A nanobody against a VapC45 PIN-like domain

The target was a VapC45 PIN-like domain-containing protein from Rhodospirillales, possibly a single domain of a longer chain. Its binding site was largely helical, with loops alongside, and mixed hydrophobic side chains with polar and charged ones.

Target sequence: MKFVFDEHLPPRLAKAIGVLAENEPYEIDHLRSLYPAGTKDLQWIPELGRQEGCVFISEDRRIRTRPAEKEALRASGLVGFFLAKGWNQEGLWERAALLIRWWPRIVATASSARPGDQFEVPHRSTPSDLKAPRR

Starting nanobody sequence: EVQLVESGGGLVQAGGSLRLSCAASGFTFSTQHMYWYRQAPGKEREWVAAIFSNGVTYYADSVKGRFTISRDNSKNTVYLQMNSLKPEDTAVYYCNVLLRPSPRRVESYWGQGTQVTVSS

Backbone model:
């Protein structure tokens, strides 16, 4: 299983989680490391969807609203975790703290997710079970 | 060596039509998604259309209903039929593919481009 952070999340955040998870049975990566600069959502979504066991983490809710990208996401079978409104207002340290708190729930949820499941991660400091996935 | 070679550009009056071709080599064409981009003078390169390996197509809003992307896997060629051309369509048009030459890295490959000029 590989967790891929999108462009709107700092590469340092992906690296920090990667260090904390270095002995776990999954990998952490970032779109900027995997794809050339300027790669569009309509390009990386279907390409990443071909890679077995990829899950993406995103602050970009527009992927679910733009028609072509929405359909490409549905067709890709990718499992996704969308950080709720408010996450993007936090500085690096607060986003890191929140993500570390939520990370075990994200991993557990991803481990049992079905292809195409989309989850929203609430903007709050006390983790809870994630709501039923969107498809 | 991946190669993409565009052709079919030219000068056309507004309302006219052109058909672009992109001949591909150096990869298994039938399994890849193919893309058209364009770049007008002084502007950033922008996406125009996509055709997936299963034949599904997508278009930028600015070209929907006027442009049609298609592919011929037997000729390793992707096409862009451009109808009802406008001066705003004036640009260099590029064929594009993403390939994964190694498990850890995706690369973007581009043709040399073909000029389309639409006069008013």
């Amino acid at each position: 299983m590989k967790f891929v952070f999108d462009e709107h999340l700092p590469p340092r955040l992906a690296k920090a989680i990667g260090v904390l998870a270095e002995n776990e049975p999954y990998e952490i990566d970032h779109l900027r490391s995997l794809y050339p600069a300027g790669t569009k959502d309509l390009q990386w979504i279907p390409e990443l969807g071909r890679q077995e066991g990829c899950v993406f983490i995103s602050e970009d809710r527009r992927i679910r609203t733009r028609p072509a990208e929405k359909e490409a996401l549905r067709a890709s079978g990718l499992v996704g975790f969308f950080l709720a409104k408010g996450w993007n207002q936090e500085g690096l340290w607060e986003r890191a703290a929140l993500l570390i708190r939520w990370w075990p729930r994200i991993v557990a949820t991803a481990s049992s997710a079905r292809p195409g499941d989309q989850f929203e991660v609430p903007h709050r400091s006390t983790p809870s079970d994630l709501k039923a996935p969107r498809r | 060596e991946v190669q993409l070679v565009e052709s079919g550009g030219g000068l056309v009056q507004a309302g006219g039509s052109l058909r672009l071709s992109c001949a591909a080599s150096g990869f298994t064409f039938s399994t890849q998604h193919m893309y058209w981009y364009r770049q007008a003078p002084g502007k950033e390169r922008e996406w125009v259309a996509a055709i997936f390996s299963n034949g599904v197509t997508y278009y930028a809003d600015s070209v929907k209903g006027r442009f049609t992307i298609s592919r011929d896997n037997s000729k390793n060629t992707v096409y862009l039929q451009m109808n009802s051309l406008k001066p705003e369509d004036t640009a260099v048009y590029y064929c594009n593919v993403l390939l994964r030459p190694s498990p850890r890295r995706v690369e973007s490959y581009w043709g040399q481009g073909t000029q389309v000029t639409v006069s008013s």

Residues are numbered sequentially along each chain, not by an antibody scheme. Every structure here was predicted, and every binding outcome was computed from those structures rather than measured. Each variant was made from the running best, initially the starting nanobody, and compared with it. All mutations were in the binder.

Variant 1. Tyr35Ala shortened a CDR1 residue that hydrogen-bonded to the backbone of target Leu42 and packed against target Gln43. Predicted binding was far weaker. No reliable pose emerged, probably because a methyl group could replace neither the ring's bulk nor its hydroxyl.

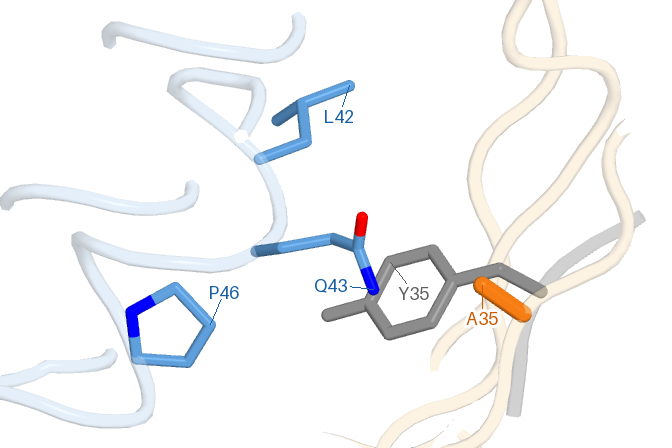
Tyr35Ala is shown with target Leu42, Gln43 and Pro46, with the old side chain gray, the new one orange and target residues blue. These views use one predicted model apiece and draw its polar contacts as dashes; only those that persist from model to model count as bonds in the text.

Variant 2. Tyr35Thr replaced the same tyrosine, again in contact with target Leu42 and Gln43. The variant ranked lower than the starting design. Threonine hydrogen-bonded to Gln43 but lost the Leu42 bond and the packing, so a short polar side chain seemed only a partial substitute. Binder Arg100 also came near the like charge of target Lys2.

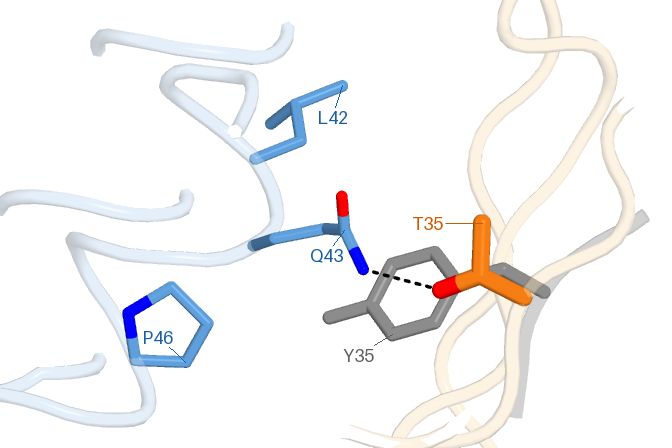
Tyr35Thr is shown beside target Leu42, Gln43 and Pro46.

Variant 3. His33Asp changed a CDR1 residue that rested against target Pro46. It outperformed the starting design in silico and became the running best. The aspartate formed a salt bridge with target Arg50, while binder Thr31 lost its backbone hydrogen bond to that arginine. Pairing opposite charges was apparently worth more than the contacts given up.

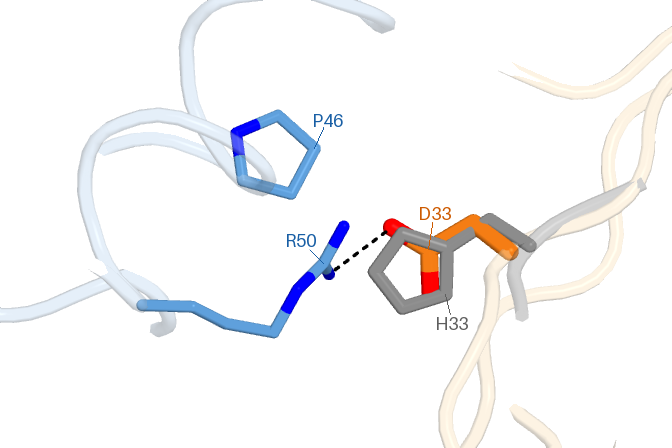
His33Asp appears with target Pro46 and Arg50.

Variant 4. Ser108Pro altered a CDR3 residue that touched target Pro36. Predicted binding was weaker, and the mutation was dropped. The proline kept that contact, and binder Arg104 even gained a salt bridge with target Asp29, so the contacts did not explain the loss. Proline may have constrained the loop unfavorably.

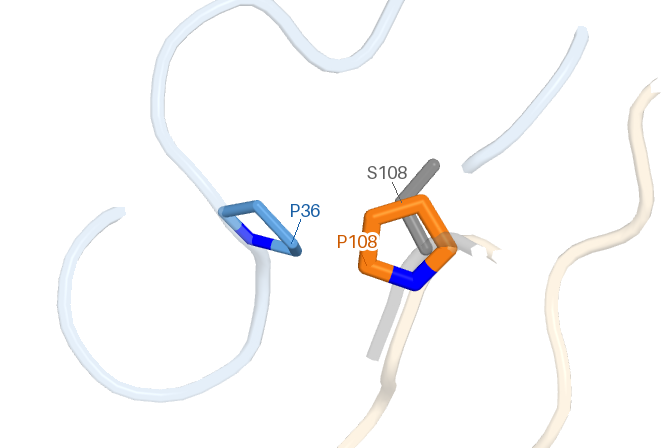
Ser108Pro is drawn next to target Pro36.

Variant 5. Pro103Ser and Val106Pro came together in CDR3. Pro103 only grazed target Lys2 and Leu34, whereas Val106 made a backbone-to-backbone hydrogen bond with Leu34 and packed against target Tyr35. The pair ranked far worse. Ser103 made no lasting contact, and Pro106 lay against target Tyr35 and Glu47 without the backbone bond. Proline has no amide hydrogen to donate, which offered a plausible cause, although Pro103Ser may also have reshaped the loop.

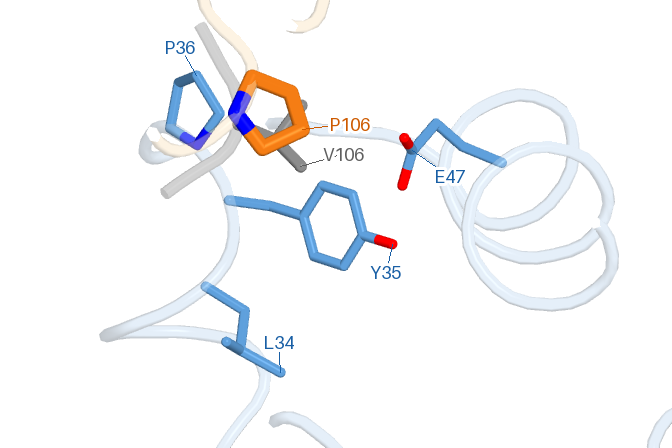
Val106Pro is shown among target Leu34, Tyr35, Pro36 and Glu47.

Variant 6. Leu98Phe enlarged a CDR3 residue that sat against target Tyr35 and Gln43. It underperformed the running best by a wide margin in silico. The complex could not be modelled with confidence, suggesting that a rigid aromatic ring fitted poorly in the space leucine had occupied.

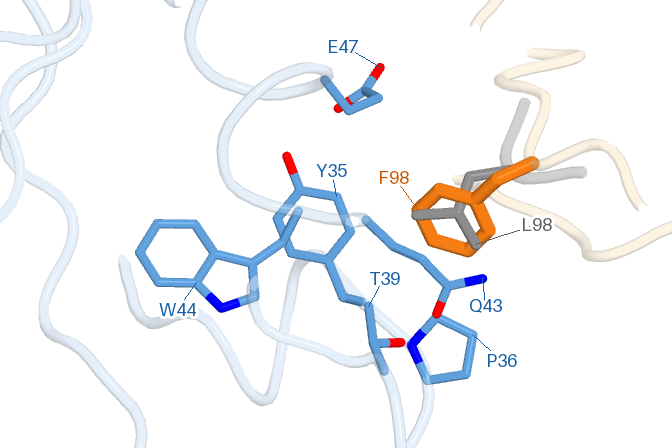
Leu98Phe appears with target Tyr35, Pro36, Thr39, Gln43, Trp44 and Glu47.

Variant 7. Phe52Tyr added a hydroxyl to a CDR2 ring that packed against target Pro46 and Ala72. Predicted binding was stronger, and this became the running best, with Asp33 retained. Tyrosine stayed on Pro46 and hydrogen-bonded to the backbone of target Leu42, while binder Trp47 gained contact with target Lys40. The likely benefit was a polar anchor added without sacrificing the ring.

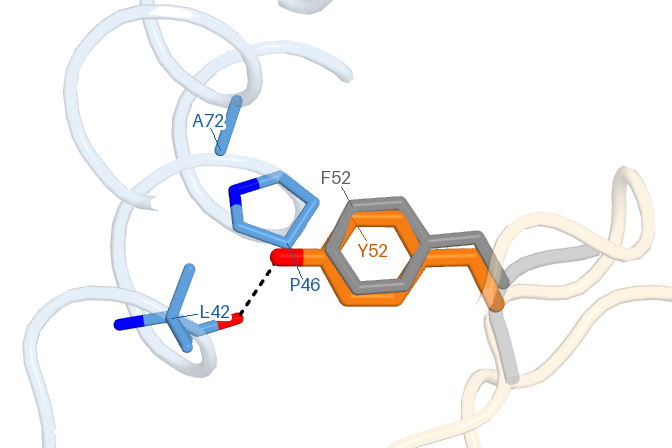
Phe52Tyr is drawn with target Leu42, Pro46 and Ala72.

Variant 8. Tyr58Trp in CDR2 was combined with Asn96Tyr in CDR3. Tyr58 had packed against target Leu42 and Ala68, and Asn96 had hydrogen-bonded to target Gln43. This variant ranked much lower. Its placement on the target was uncertain. Both mutations added bulk, so crowding was a reasonable guess, but neither could be blamed individually.

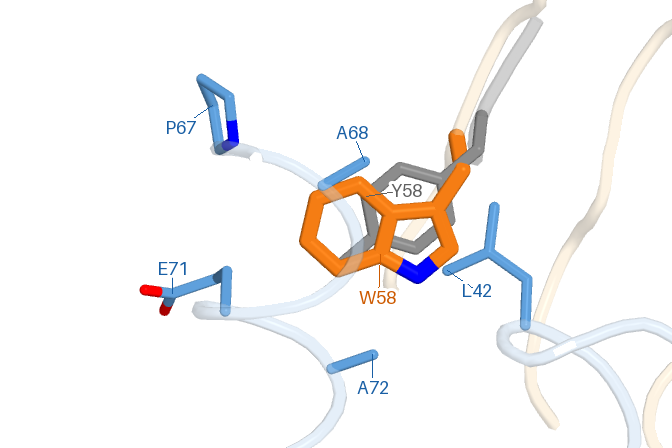
Tyr58Trp is shown near target Leu42, Pro67, Ala68, Glu71 and Ala72.

Variant 9. Tyr52Leu replaced the CDR2 tyrosine that bonded to the backbone of target Leu42 and lay on target Pro46. The result ranked worse, so tyrosine stayed. Leucine still touched Pro46 but could not make the hydrogen bond, and binder Trp47 lost its contact with target Lys40. As with phenylalanine, hydrophobic packing alone seemed to do less than packing plus a hydroxyl.

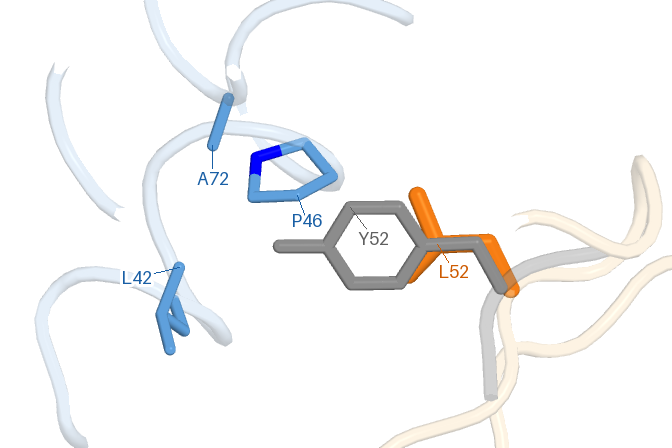
Tyr52Leu appears beside target Leu42, Pro46 and Ala72.

Variant 10. Tyr35Leu put an aliphatic side chain in place of the CDR1 tyrosine that bonded to target Leu42 and packed against target Gln43. Predicted binding weakened sharply. Leucine kept only the Gln43 packing, and binder Trp47 and Ser108 lost touch with target Lys40 and Pro36, respectively. Taken with alanine and threonine, this suggested that the position needed tyrosine's combination of reach, flat surface and polar tip.

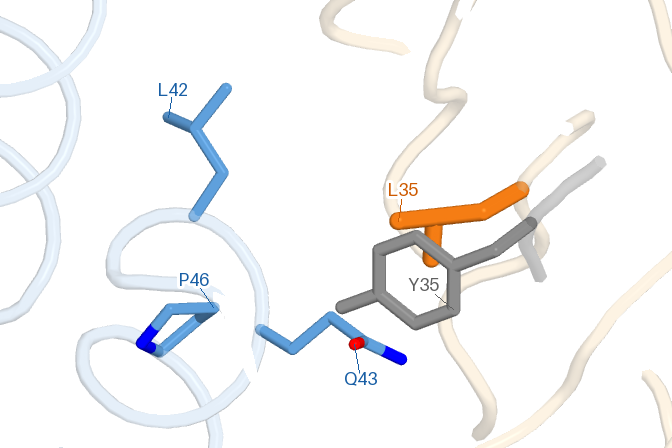
Tyr35Leu is drawn with target Leu42, Gln43 and Pro46.

Variant 11. Thr31Glu in CDR1 accompanied Leu98Val in CDR3. Thr31 by then only brushed target Arg50, while Leu98 packed against target Tyr35 and Gln43. Together they ranked far lower than the running best. Glu31 found no stable partner despite the nearby arginine, and Val98 reached Gln43 but not target Tyr35. Valine may have been too short, though the glutamate could have contributed to the loss.

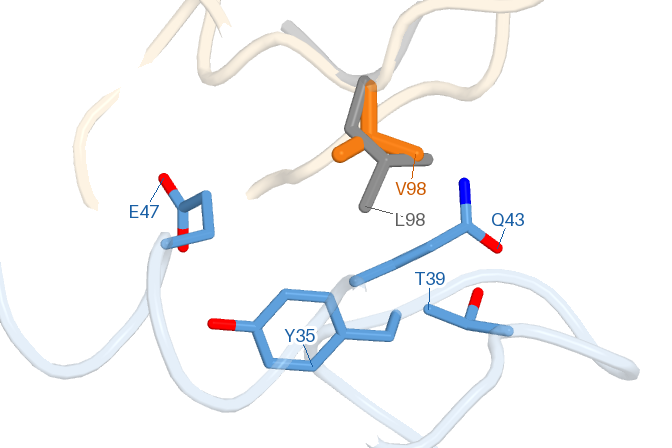
Leu98Val is shown with target Tyr35, Thr39, Gln43 and Glu47.

Variant 12. Val106Ala trimmed the CDR3 residue that paired its backbone with target Leu34 and touched target Tyr35. Predicted binding was essentially unchanged, and valine was kept. Alanine preserved both interactions. Nearby, binder Arg105 gained contacts with target Arg32 and Leu34, while binder Ser108 left target Pro36. Set beside the proline variant, this suggested that the backbone bond mattered more than side-chain size.

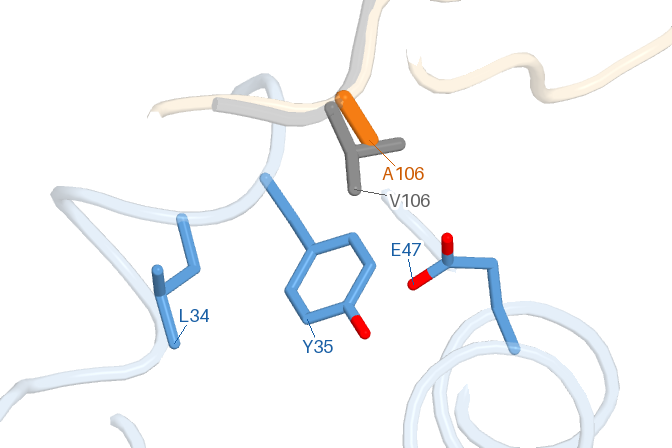
Val106Ala appears with target Leu34, Tyr35 and Glu47.

Variant 13. Gln32Asn in CDR1 was paired with Tyr58Asp in CDR2. Gln32 had made only marginal contact with target Arg50, and Tyr58 had rested against target Leu42 and Ala68. The variant underperformed heavily in silico. Asn32 remained marginal, Asp58 scarcely reached Ala68, and binder Tyr52 lost its hydrogen bond to Leu42. A short acid probably suited this hydrophobic patch poorly, especially near target Glu71, but the two mutations were not separated.

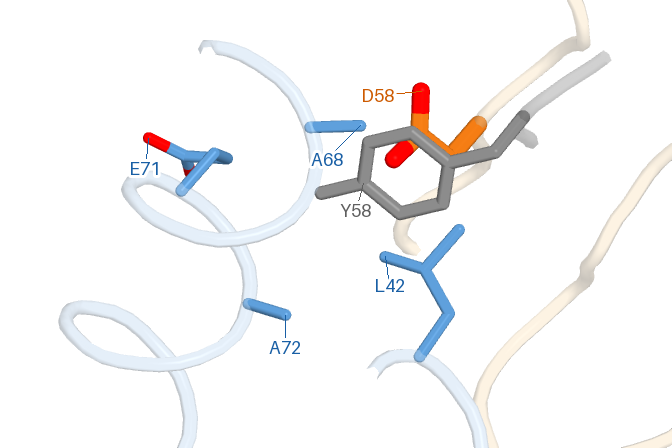
Tyr58Asp is drawn among target Leu42, Ala68, Glu71 and Ala72.

Variant 14. Tyr52Leu was tried with Arg100Ser. Tyr52 had contacted target Leu42 and Pro46, while Arg100, in CDR3, formed a salt bridge with target Glu47 and packed against target Gln51. Predicted binding was much weaker. No dependable pose was found. Because Tyr52Leu alone had cost less, losing the arginine probably added to the damage, as serine had neither the charge nor the length to pair with Glu47.

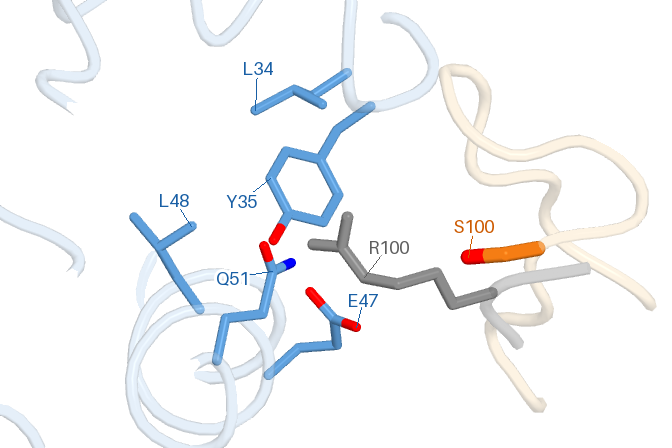
Arg100Ser is shown with target Leu34, Tyr35, Glu47, Leu48 and Gln51.

Variant 15. Leu98Gln placed a polar side chain where the CDR3 leucine had packed against target Tyr35 and Gln43. It ranked far worse. The prediction did not settle on a convincing complex, perhaps because an amide was costly to bury there. With phenylalanine and valine also in poorly ranked variants, the site appeared selective for both leucine's shape and its hydrophobicity.

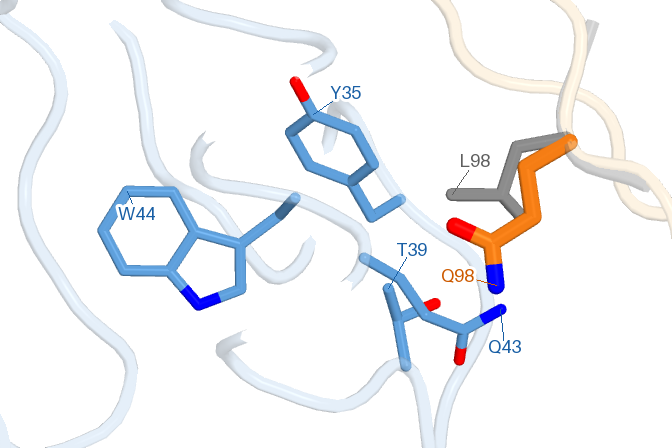
Leu98Gln, laid onto the earlier design's pose, appears with target Tyr35, Thr39, Gln43 and Trp44.

Variant 16. Tyr58Leu in CDR2 came with Pro101Glu in CDR3. Tyr58 had packed against target Leu42 and Ala68, while Pro101 had no consistent target contact. The pair ranked higher and became the running best. Leu58 lay against target Ala68 and Glu71, and Glu101 made no lasting contact. Binder Tyr35, Trp47 and Tyr52 gained packing on target Leu42, Ala68 and Ala75, respectively, although Trp47 left Lys40. A compact hydrophobic residue may have let its neighbors settle closer, but an effect of Glu101 on the loop or overall charge could not be excluded.

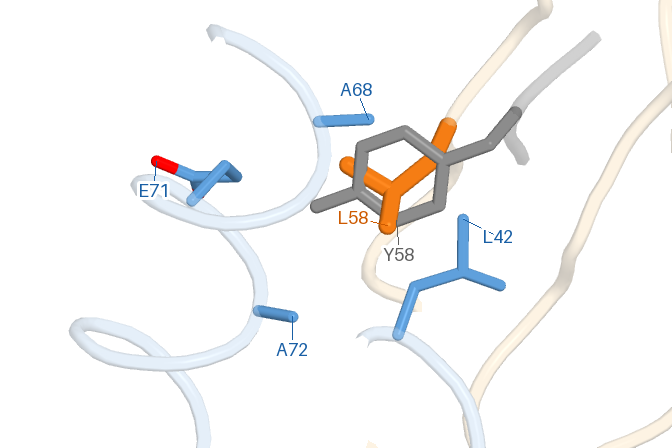
Tyr58Leu is drawn with target Leu42, Ala68, Glu71 and Ala72.

The best design overall was variant 16, carrying His33Asp, Phe52Tyr, Tyr58Leu and Pro101Glu. It ranked far better than the starting nanobody, and its interface was predicted with confidence.

Final nanobody sequence: EVQLVESGGGLVQAGGSLRLSCAASGFTFSTQDMYWYRQAPGKEREWVAAIYSNGVTLYADSVKGRFTISRDNSKNTVYLQMNSLKPEDTAVYYCNVLLRESPRRVESYWGQGTQVTVSS

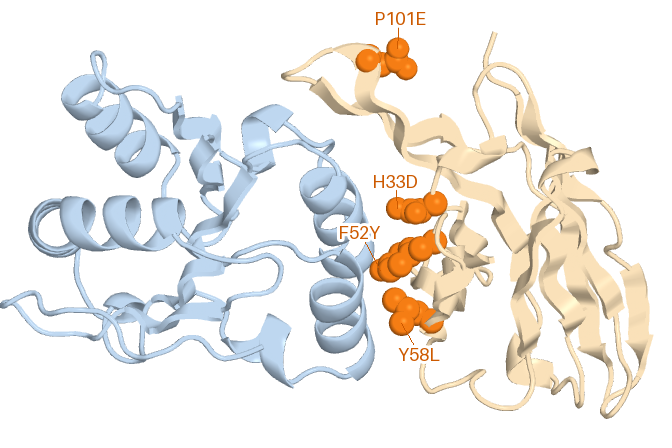
The whole final complex is shown with the target pale blue, the binder pale orange and side chains that differ from the start as orange spheres.

The predictions favored a binder built around target Leu42, Gln43 and Pro46. Binder Tyr35 packed on Leu42 and Gln43 and outranked every replacement, although its original hydrogen bond was absent from the final model. Leucine was preferred at binder position 98, against Gln43, and tyrosine at position 52, where it covered Pro46 and bonded to the Leu42 backbone. Binder Tyr37 and Asn96 hydrogen-bonded to Gln43 and Trp47 packed on Leu42, but none of these was mutated alone.

Around that center, the predictions favored complementary charges: an acid at binder position 33 for target Arg50 and, less directly shown, arginine at position 100 for target Glu47. A medium-sized hydrophobic residue at position 58 appeared to suit target Ala68 and Glu71, though that evidence came only from paired mutations. Position 106 accepted valine or alanine, both of which kept the backbone bond to target Leu34. The changes to avoid, by these predictions, were smaller side chains at 35, aromatic or polar ones at 98, loss of the hydroxyl at 52, and proline at 108 and probably at 106.